Mutational analysis of a nanobody designed against a Thermofilum Mrr domain protein

The target was a restriction endonuclease type IV Mrr domain-containing protein from Thermofilum sp.

Target sequence: MVADLSPLYAVKATLEKSGFKVLENPTIRGLSGFEHGFDFVAIKEGRRIAISIKRAEPLPIALELAKALDVEDEVIIAVYGTLPFGLQAPGNKGRVKLVEFLEASELEEKLLDALA

Starting nanobody (the binder), numbered sequentially: QVQLVESGGGSVQAGGSLRLSCAASGNTSSLNTMGWFRQAPGKEREGVAALYGGEEVTYYADSVKGRFTVSLDNAKNTVYLQMNSLKPEDTALYYCAARSKISLDFLEYADSVDYWGQGTQVTVSA

The predicted pose of the binder on its target:
């Protein structure tokens, strides 16, 4: 874990530590009929959360938000870097969350807050 | 190529139990979603139970929750469906189904299935 400080590894480890079972590279079919890929799905007692990790680049974030709006699942987008001005998760009852981090070490606390 | 062969179907009275088996052969290491669908006469094929990867993650149709259990024997590449407390409305042709991707909507979309078995009949008498 610590040796590579990979955001993917840190996210998976945090989810497992919180008691979620984690499936890698899942697909979820959206309301549009298109299948969307995510980095993980975390499952615990009927709660199902899709997770993507993206760099803080405008286009990748906008595309990921569009995917998140097309599914009914909870979605967490973990963003490596600082989000550009004006790029916000929609206020859809907190179902879709953007979590900014600059180092993998920040991710455990921030991800745990988003999971709460 | 993957082949799926079901067995274990038959006739049983309401309240009884049956265990279906689905033996997978061929390139089975490529499969990440496996499960069961069923089709009653005059109805569309519907998802029954799914099992994802080597994880103990399972999903069930509401109509069978608490009565049916899906499981996997990796050593035999065989998926099982234990059906308890059977009802006449469980009467159907039961199909084993598999997909290479982890598909969380597997039970909801039969068109996402990569491989189908031939089906095994289950008949539940009142």
């Amino acid at each position: 874990m610590v040796a590579d400080l990979s955001p993917l590894y840190a996210v998976k480890a945090t989810l497992e530590k919180s008691g979620f079972k984690v499936l890698e590279n899942p697909t979820i079919r959206g309301l549009s009929g298109f299948e969307h890929g995510f980095d993980f799905v975390a499952i615990k007692e009927g709660r199902r959360i899709a997770i993507s990790i993206k760099r803080a680049e405008p286009l990748p974030i906008a595309l990921e938000l569009a995917k998140a709006l097309d599914v009914e699942d909870e979605v967490i987008i973990a963003v490596y870097g600082t989000l550009p001005f004006g790029l916000q998760a929609p206020g859809n009852k907190g179902r879709v969350k953007l979590v900014e981090f600059l180092e993998a070490s920040e991710l455990e606390e921030k991800l745990l807050d988003a999971l709460a | 190529q993957v082949q799926l062969v079901e067995s274990g179907g038959g006739s049983v009275q309401a309240g009884g139990s049956l265990r279906l088996s689905c033996a997978a052969s061929g390139n089975t290491s490529s499969l990440n979603t496996m499960g069961w669908f069923r089709q009653a006469p005059g109805k569309e094929r519907e998802g029954v139970a799914a099992l994802y990867g080597g994880e103990e993650v399972t999903y069930y149709a509401d109509s069978v929750k608490g009565r049916f259990t899906v499981s996997l024997d990796n050593a035999k590449n065989t998926v099982y469906l234990q059906m308890n407390s059977l009802k006449p409305e469980d009467t159907a042709l039961y199909y084993c189904a598999a997909r290479s991707k982890i598909s969380l909507d597997f039970l909801e979309y039969a068109d996402s299935v990569d491989y189908w078995g031939q089906g095994t009949q289950v008949t539940v008498s009142a």

All structures and effects on binding described here were predicted by computation, not measured.

The first mutant, Y52E+R99H, was far inferior to the starting design by the score. In the starting binder, Y52 of CDR2 rested against target L23, and R99 of CDR3 formed a salt bridge with target E35. The mutations put a charge beside a hydrophobic side chain and replaced a cation with a shorter, mostly neutral residue. The mutant could not be placed reliably on the target, and either change may have been responsible.

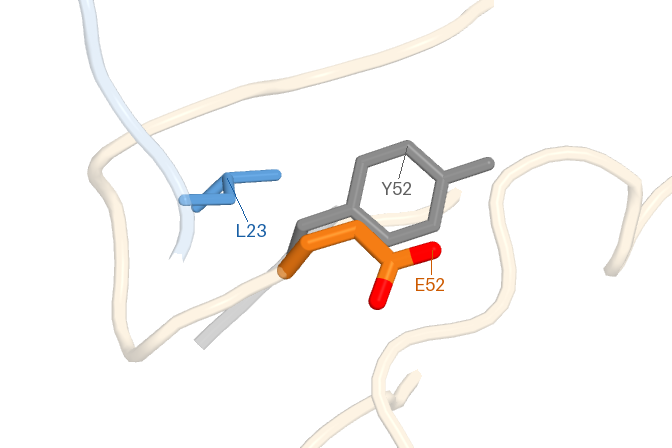
Y52E near target L23, with the old side chain in gray, the new one in orange and target residues in blue. Here and below, any dashes link polar atoms that lie close in one sampled model; the text goes by what most predictions agree on, which may be fewer bonds.

L104E+Y109D, both in CDR3, was predicted to impair binding severely. Binder L104 had nestled among target I28, V41 and R48 while hydrogen bonding with T27, backbone to backbone, and binder Y109 had lain against target R29. No dependable complex emerged for the mutant. Although acids might seem suited to the nearby arginines, their charge probably could not compensate for the lost nonpolar surface.

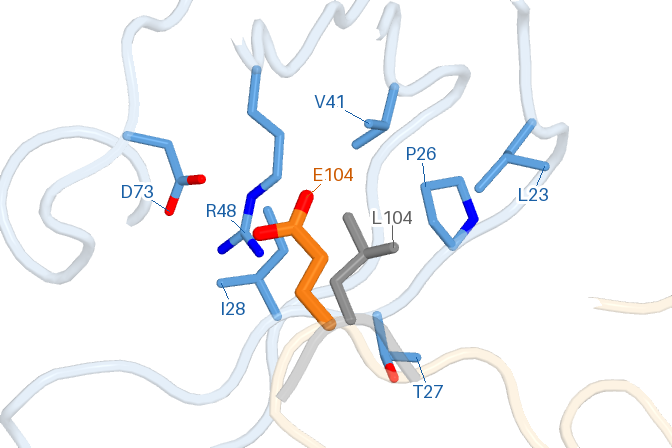
L104E laid onto the earlier design's pose, with target L23, P26, T27, I28, V41, R48 and D73.

With V57F+R99A, predicted binding was greatly reduced. Binder V57 in CDR2 had touched target K21, L23 and I43, where a phenyl ring may have been too bulky, and alanine at 99 could not pair with target E35. The binding mode became uncertain, so the starting design remained the incumbent.

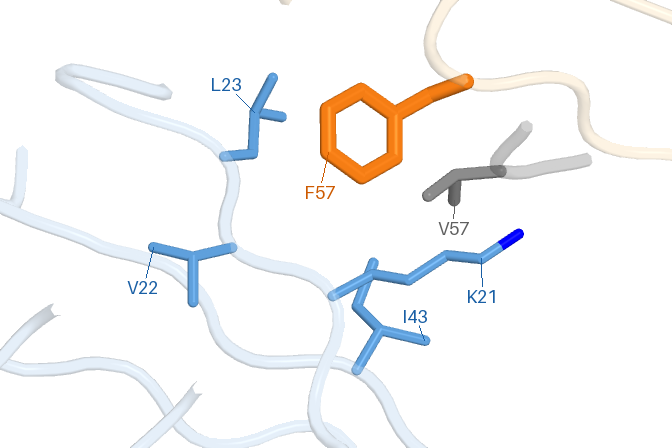
V57F beside target K21, V22, L23 and I43.

The CDR3 mutant I102L+L104M was superior by the score and became the incumbent. Binder L102 kept the isoleucine's contacts with target L23 and P26 and the backbone pairing with T27, though a further hydrogen bond to T27 disappeared. Binder M104 preserved the leucine's contacts and also reached target L23 and P26. A longer, flexible side chain plausibly filled this hydrophobic patch better, but the two contributions were not separated.

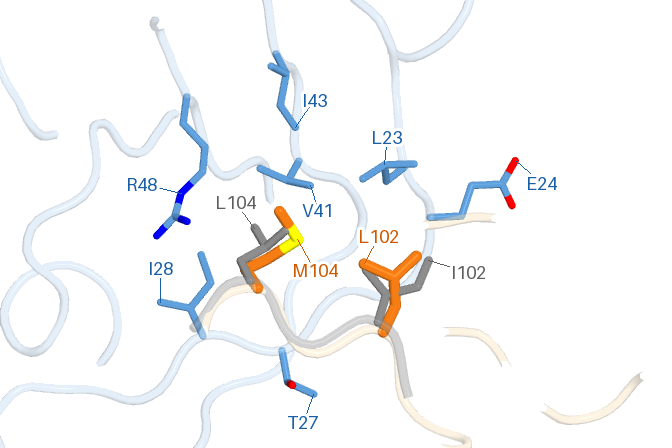
L104M and I102L among target L23, E24, T27, I28, V41, I43 and R48.

S103L+Y109L was predicted to improve binding and was carried forward. Binder S103 had only grazed target T27 and E35, whereas leucine settled against T27, I28 and E35, presumably covering surface that serine was too small to reach. At 109, leucine maintained contact with target R29. Nearby, binder L102 recovered its extra hydrogen bond to target T27, and binder D105 traded its contacts with target R29 for a salt bridge with R48.

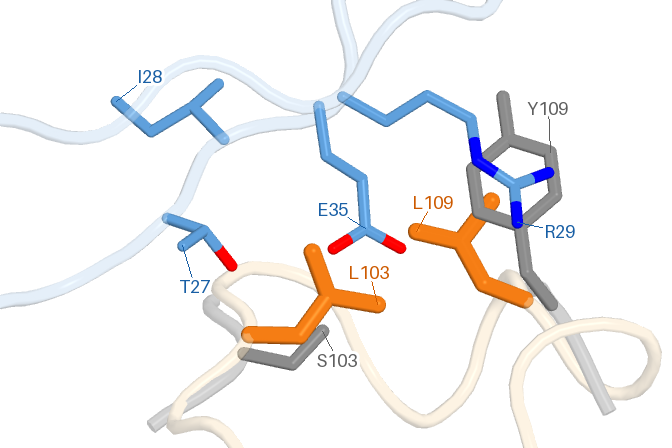
S103L and Y109L with target T27, I28, R29 and E35.

Y59I+K101N left predicted binding essentially unchanged, and the incumbent was kept. Binder Y59 in CDR2 had merely brushed target I43, and isoleucine made no consistent contact. At 101 in CDR3, lysine and asparagine both touched target T27 only lightly. A hydrogen bond from the backbone of binder E56 to target K21 also disappeared, suggesting that these peripheral interactions mattered little.

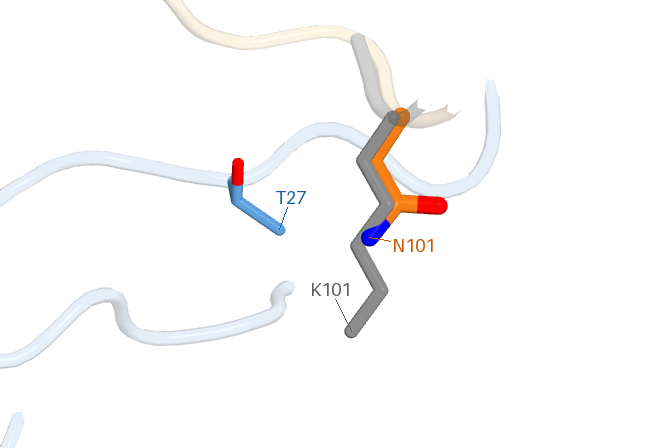
K101N next to target T27.

Y52R+D111E scored far below the incumbent. Arginine replaced the binder's aromatic ring against target L23, while glutamate lengthened the CDR3 acid that had formed a salt bridge with target R29. No trustworthy arrangement of the two proteins was obtained. A charge beside L23 or a misplaced carboxylate could each have accounted for this.

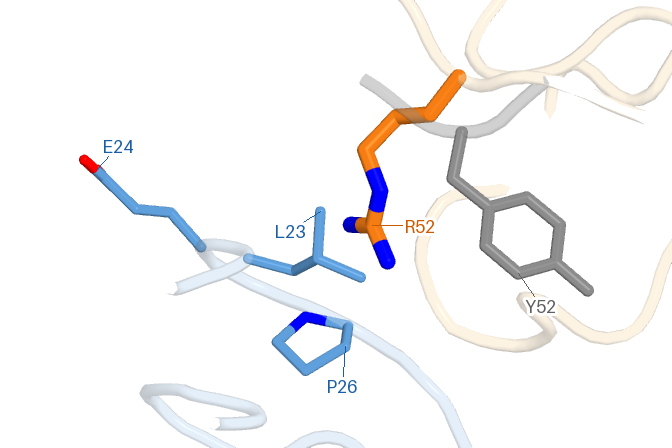
Y52R laid onto the earlier design's pose, with target L23, E24 and P26.

The reversion L109Y was predicted to improve binding, giving a new incumbent that carried I102L, S103L and L104M. Both residues at binder position 109 lay against target R29, and the bond between binder E56 and target K21 was lost, so the contacts alone did not explain the gain. An aromatic ring may suit the flat, cationic end of arginine better than leucine does. The result also identified S103L as the beneficial part of S103L+Y109L.

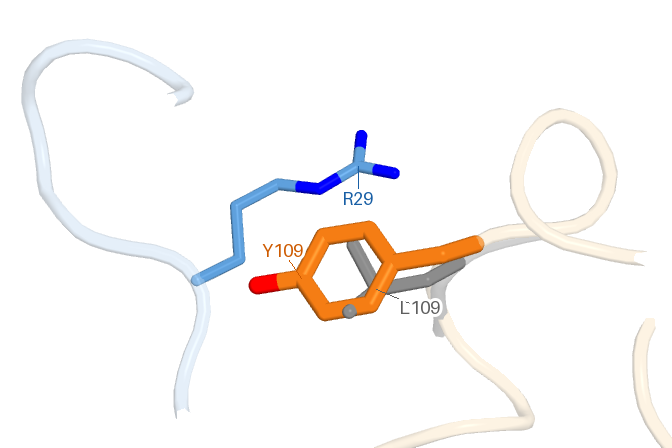
L109Y against target R29.

M104E was predicted to impair binding drastically. Binder M104 had been surrounded by target L23, P26, I28, V41 and R48, and with glutamate the model found no convincing way to dock. Burying a carboxylate among mostly nonpolar groups was probably too costly, even with R48 close by. This change alone could therefore have explained the earlier result for L104E+Y109D.

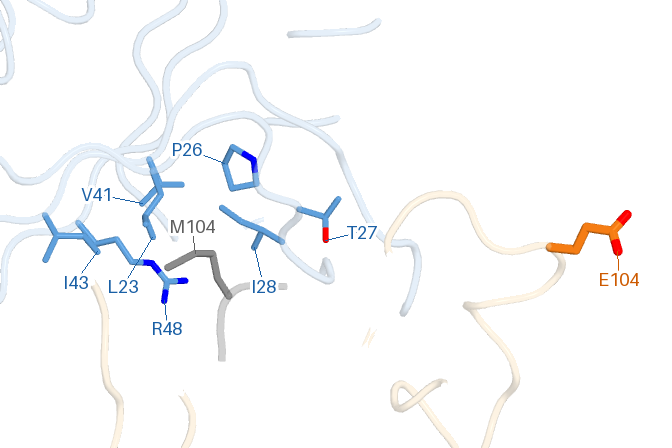
M104E laid onto the earlier design's pose, with target L23, P26, T27, I28, V41, I43 and R48.

M104V was inferior to the incumbent by the score. Valine retained the backbone bond with target T27 and the contacts with I28, V41 and R48, but fell short of L23 and P26. The moderate loss, compared with that for glutamate, suggested that hydrophobicity at this binder position preserved the binding mode while length improved the fit.

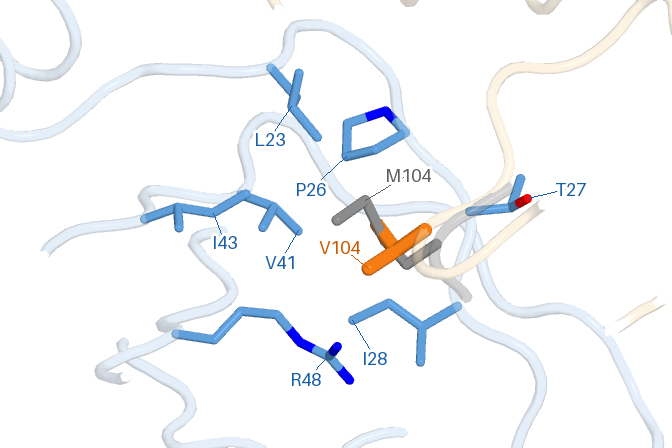
M104V among target L23, P26, T27, I28, V41, I43 and R48.

Predicted binding was reduced by R99E. The charge reversal removed the binder's salt bridge from position 99 to target E35, and the glutamate had no lasting partner on the target. Binder K101 paired with E35 instead, and V57 gained contact with target I43. However, binder L103 drew away from E35 and L102 lost its extra bond to target T27, so the replacement bridge apparently did not make up for the disturbance.

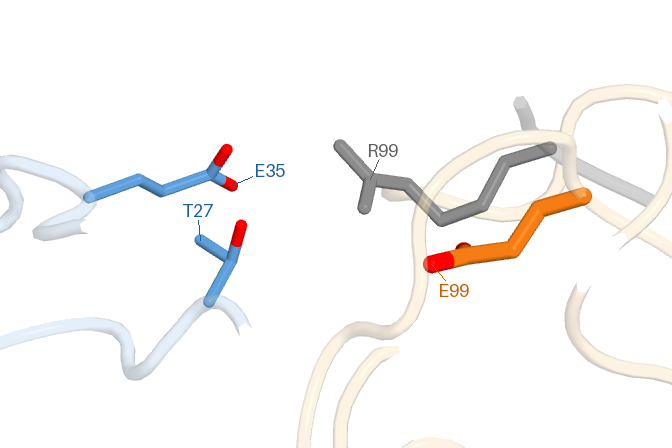
R99E with target T27 and E35.

R99H on its own produced a large drop in predicted binding. Histidine likewise failed to engage the target, and binder K101 again took over the bridge to E35. Binder L103 lost contact with both target I28 and E35, and L102 lost its extra bond to T27, although the bond from binder E56 to target K21 returned. Arginine thus seemed to help seat the neighboring loop. Why histidine fared worse than glutamate was not clear from the contacts.

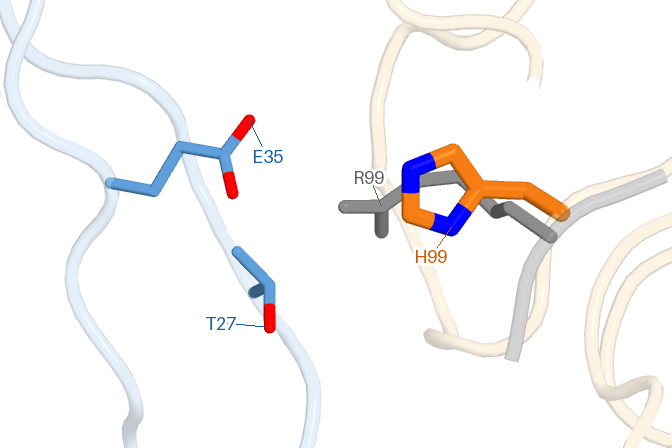
R99H with target T27 and E35.

L103E+A110P was far inferior by the score. Binder L103 had leaned on target I28 and E35. Glutamate kept these contacts and added hydrogen bonds to T27 and the R29 backbone, but brought its negative charge close to E35. Repulsion may have outweighed the new bonds, even though binder K101 now bridged to E35. Position 110 stayed clear of the target with either residue, but proline could have distorted CDR3.

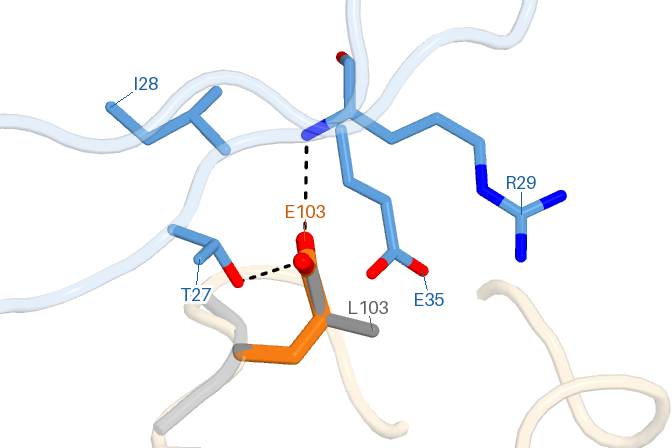
L103E beside target T27, I28, R29 and E35.

For K101T+L103E, predicted binding was again sharply reduced. Threonine gave up the contact of binder K101 with target T27. Binder E103 bonded to the backbone of target R29, but left I28 and once more sat near the like charge of E35. Binder Y52 and L102 also lost contact with target L23. Two large losses sharing L103E pointed to the acid as the likely cause, though it was never tested alone.

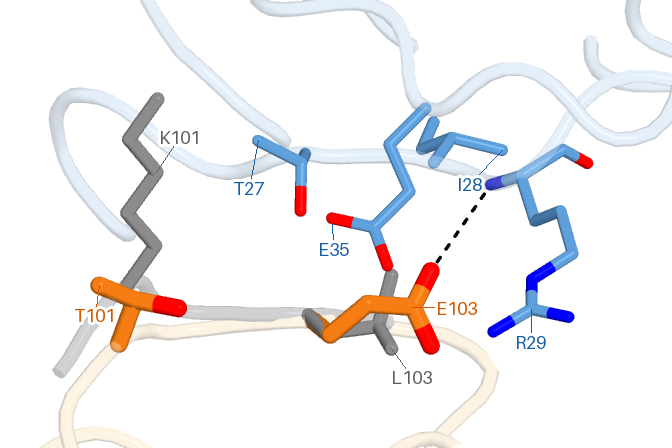
L103E and K101T with target T27, I28, R29 and E35.

L103F+D111P was predicted to weaken binding substantially. The phenyl ring at binder position 103 touched target T27, R29 and E35 but not I28, which leucine had reached. Proline at 111 abolished the salt bridge with target R29 and may have constrained the loop. New hydrogen bonds, from binder M104 to target R48 and from binder D105 to the target R29 backbone, evidently did not offset these changes.

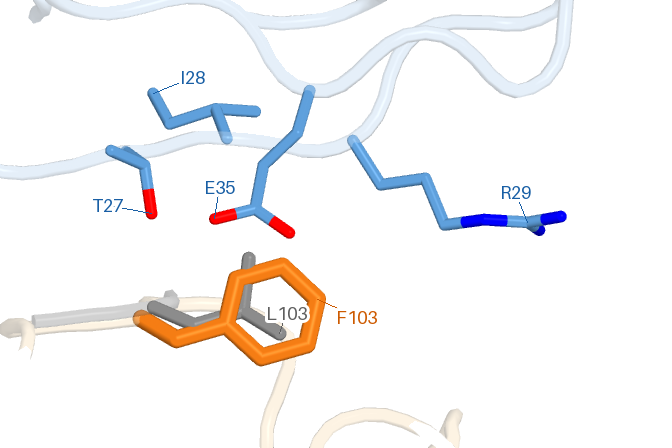
L103F beside target T27, I28, R29 and E35.

R99K+Y109N scored below the incumbent. Binder K99 preserved the salt bridge with target E35, and N109 exchanged the tyrosine's broad contact with target R29 for a hydrogen bond. Binder S112 gained hydrogen bonds to target R29 and E35, while L103 slipped off target I28. The added polar bonds seemed a poor trade for the lost packing, although the effect of lysine itself remained unresolved.

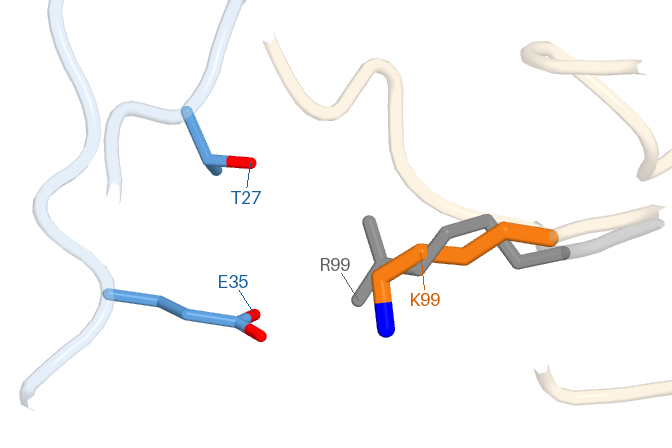
R99K with target T27 and E35.

L103Y+D111G was predicted to impair binding heavily. Like phenylalanine, tyrosine at binder position 103 met target T27, R29 and E35 but missed I28. Glycine removed the salt bridge to target R29 and probably loosened the loop, and binder Y52 no longer touched target L23. Because both aromatic substitutions were accompanied by loss of D111, the penalty could not be assigned to the ring.

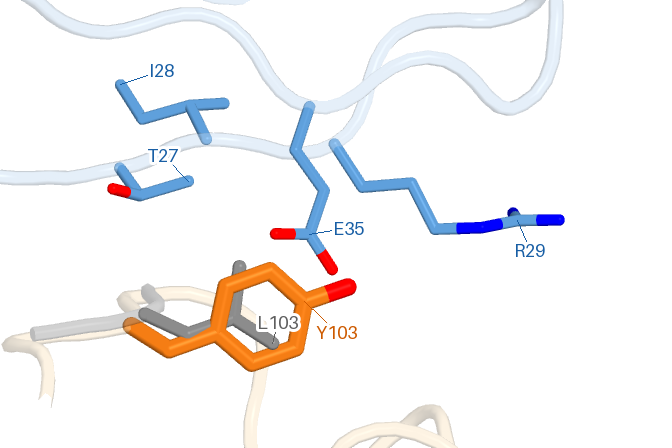
L103Y beside target T27, I28, R29 and E35.

With K101E+S112E, predicted binding was reduced. Glutamate at binder position 101 lost the lysine's contact with target T27. Binder S112 in CDR3 had only skimmed target R29 and E35, and its replacement formed a salt bridge with R29 while approaching the negative charge of E35. Binder L103 also disengaged from target I28 and E35. With opposite charges so close together on the target, an acid attracted to one was probably repelled by the other.

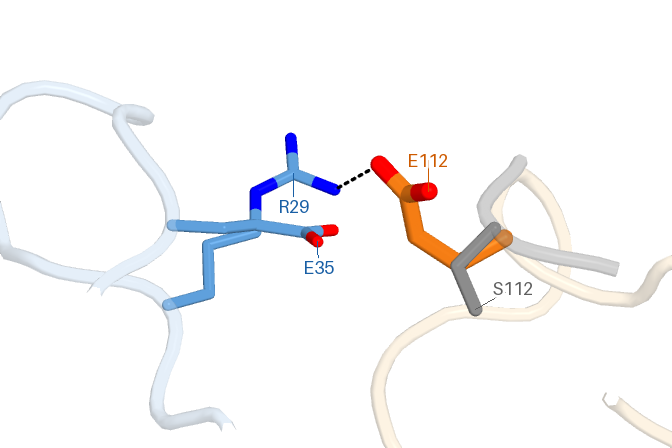
S112E with target R29 and E35.

The best design overall was the incumbent carrying I102L+S103L+L104M. It was far superior to the starting design by the score, and its interface was predicted with confidence.

Final sequence: QVQLVESGGGSVQAGGSLRLSCAASGNTSSLNTMGWFRQAPGKEREGVAALYGGEEVTYYADSVKGRFTVSLDNAKNTVYLQMNSLKPEDTALYYCAARSKLLMDFLEYADSVDYWGQGTQVTVSA

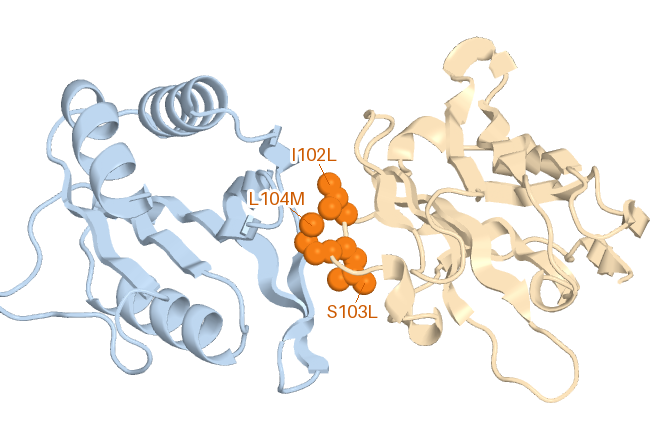
The whole final complex, with the target in pale blue, the binder in pale orange and side chains that differ from the start as orange spheres.

Overall, the predictions favored a binder whose CDR3 paired its backbone with target T27, through positions 102 and 104, and presented hydrophobic side chains along that stretch. Methionine at 104 had the reach to span target L23, P26, I28, V41 and R48. Leucine at 103 covered target I28 and E35 better than serine, and leucine at 102 lay against L23 and P26, though its advantage over isoleucine was not established. From CDR2, Y52 and V57 also rested on target L23, and were changed only in paired mutations that scored poorly.

Around this core, the favored binder complemented the target's charges, with R99 facing target E35, D105 facing R48, and D111 and an aromatic Y109 facing R29. Positions 59 and 101 appeared to tolerate at least some uncharged substitutions. The predictions argued against a charged or short side chain at 104 and against giving up R99. Less directly, they disfavored extra acids near target E35, a charge at 52 and replacement of D111. Additional hydrogen bonds or salt bridges generally did not improve predicted binding when hydrophobic contact was lost alongside them.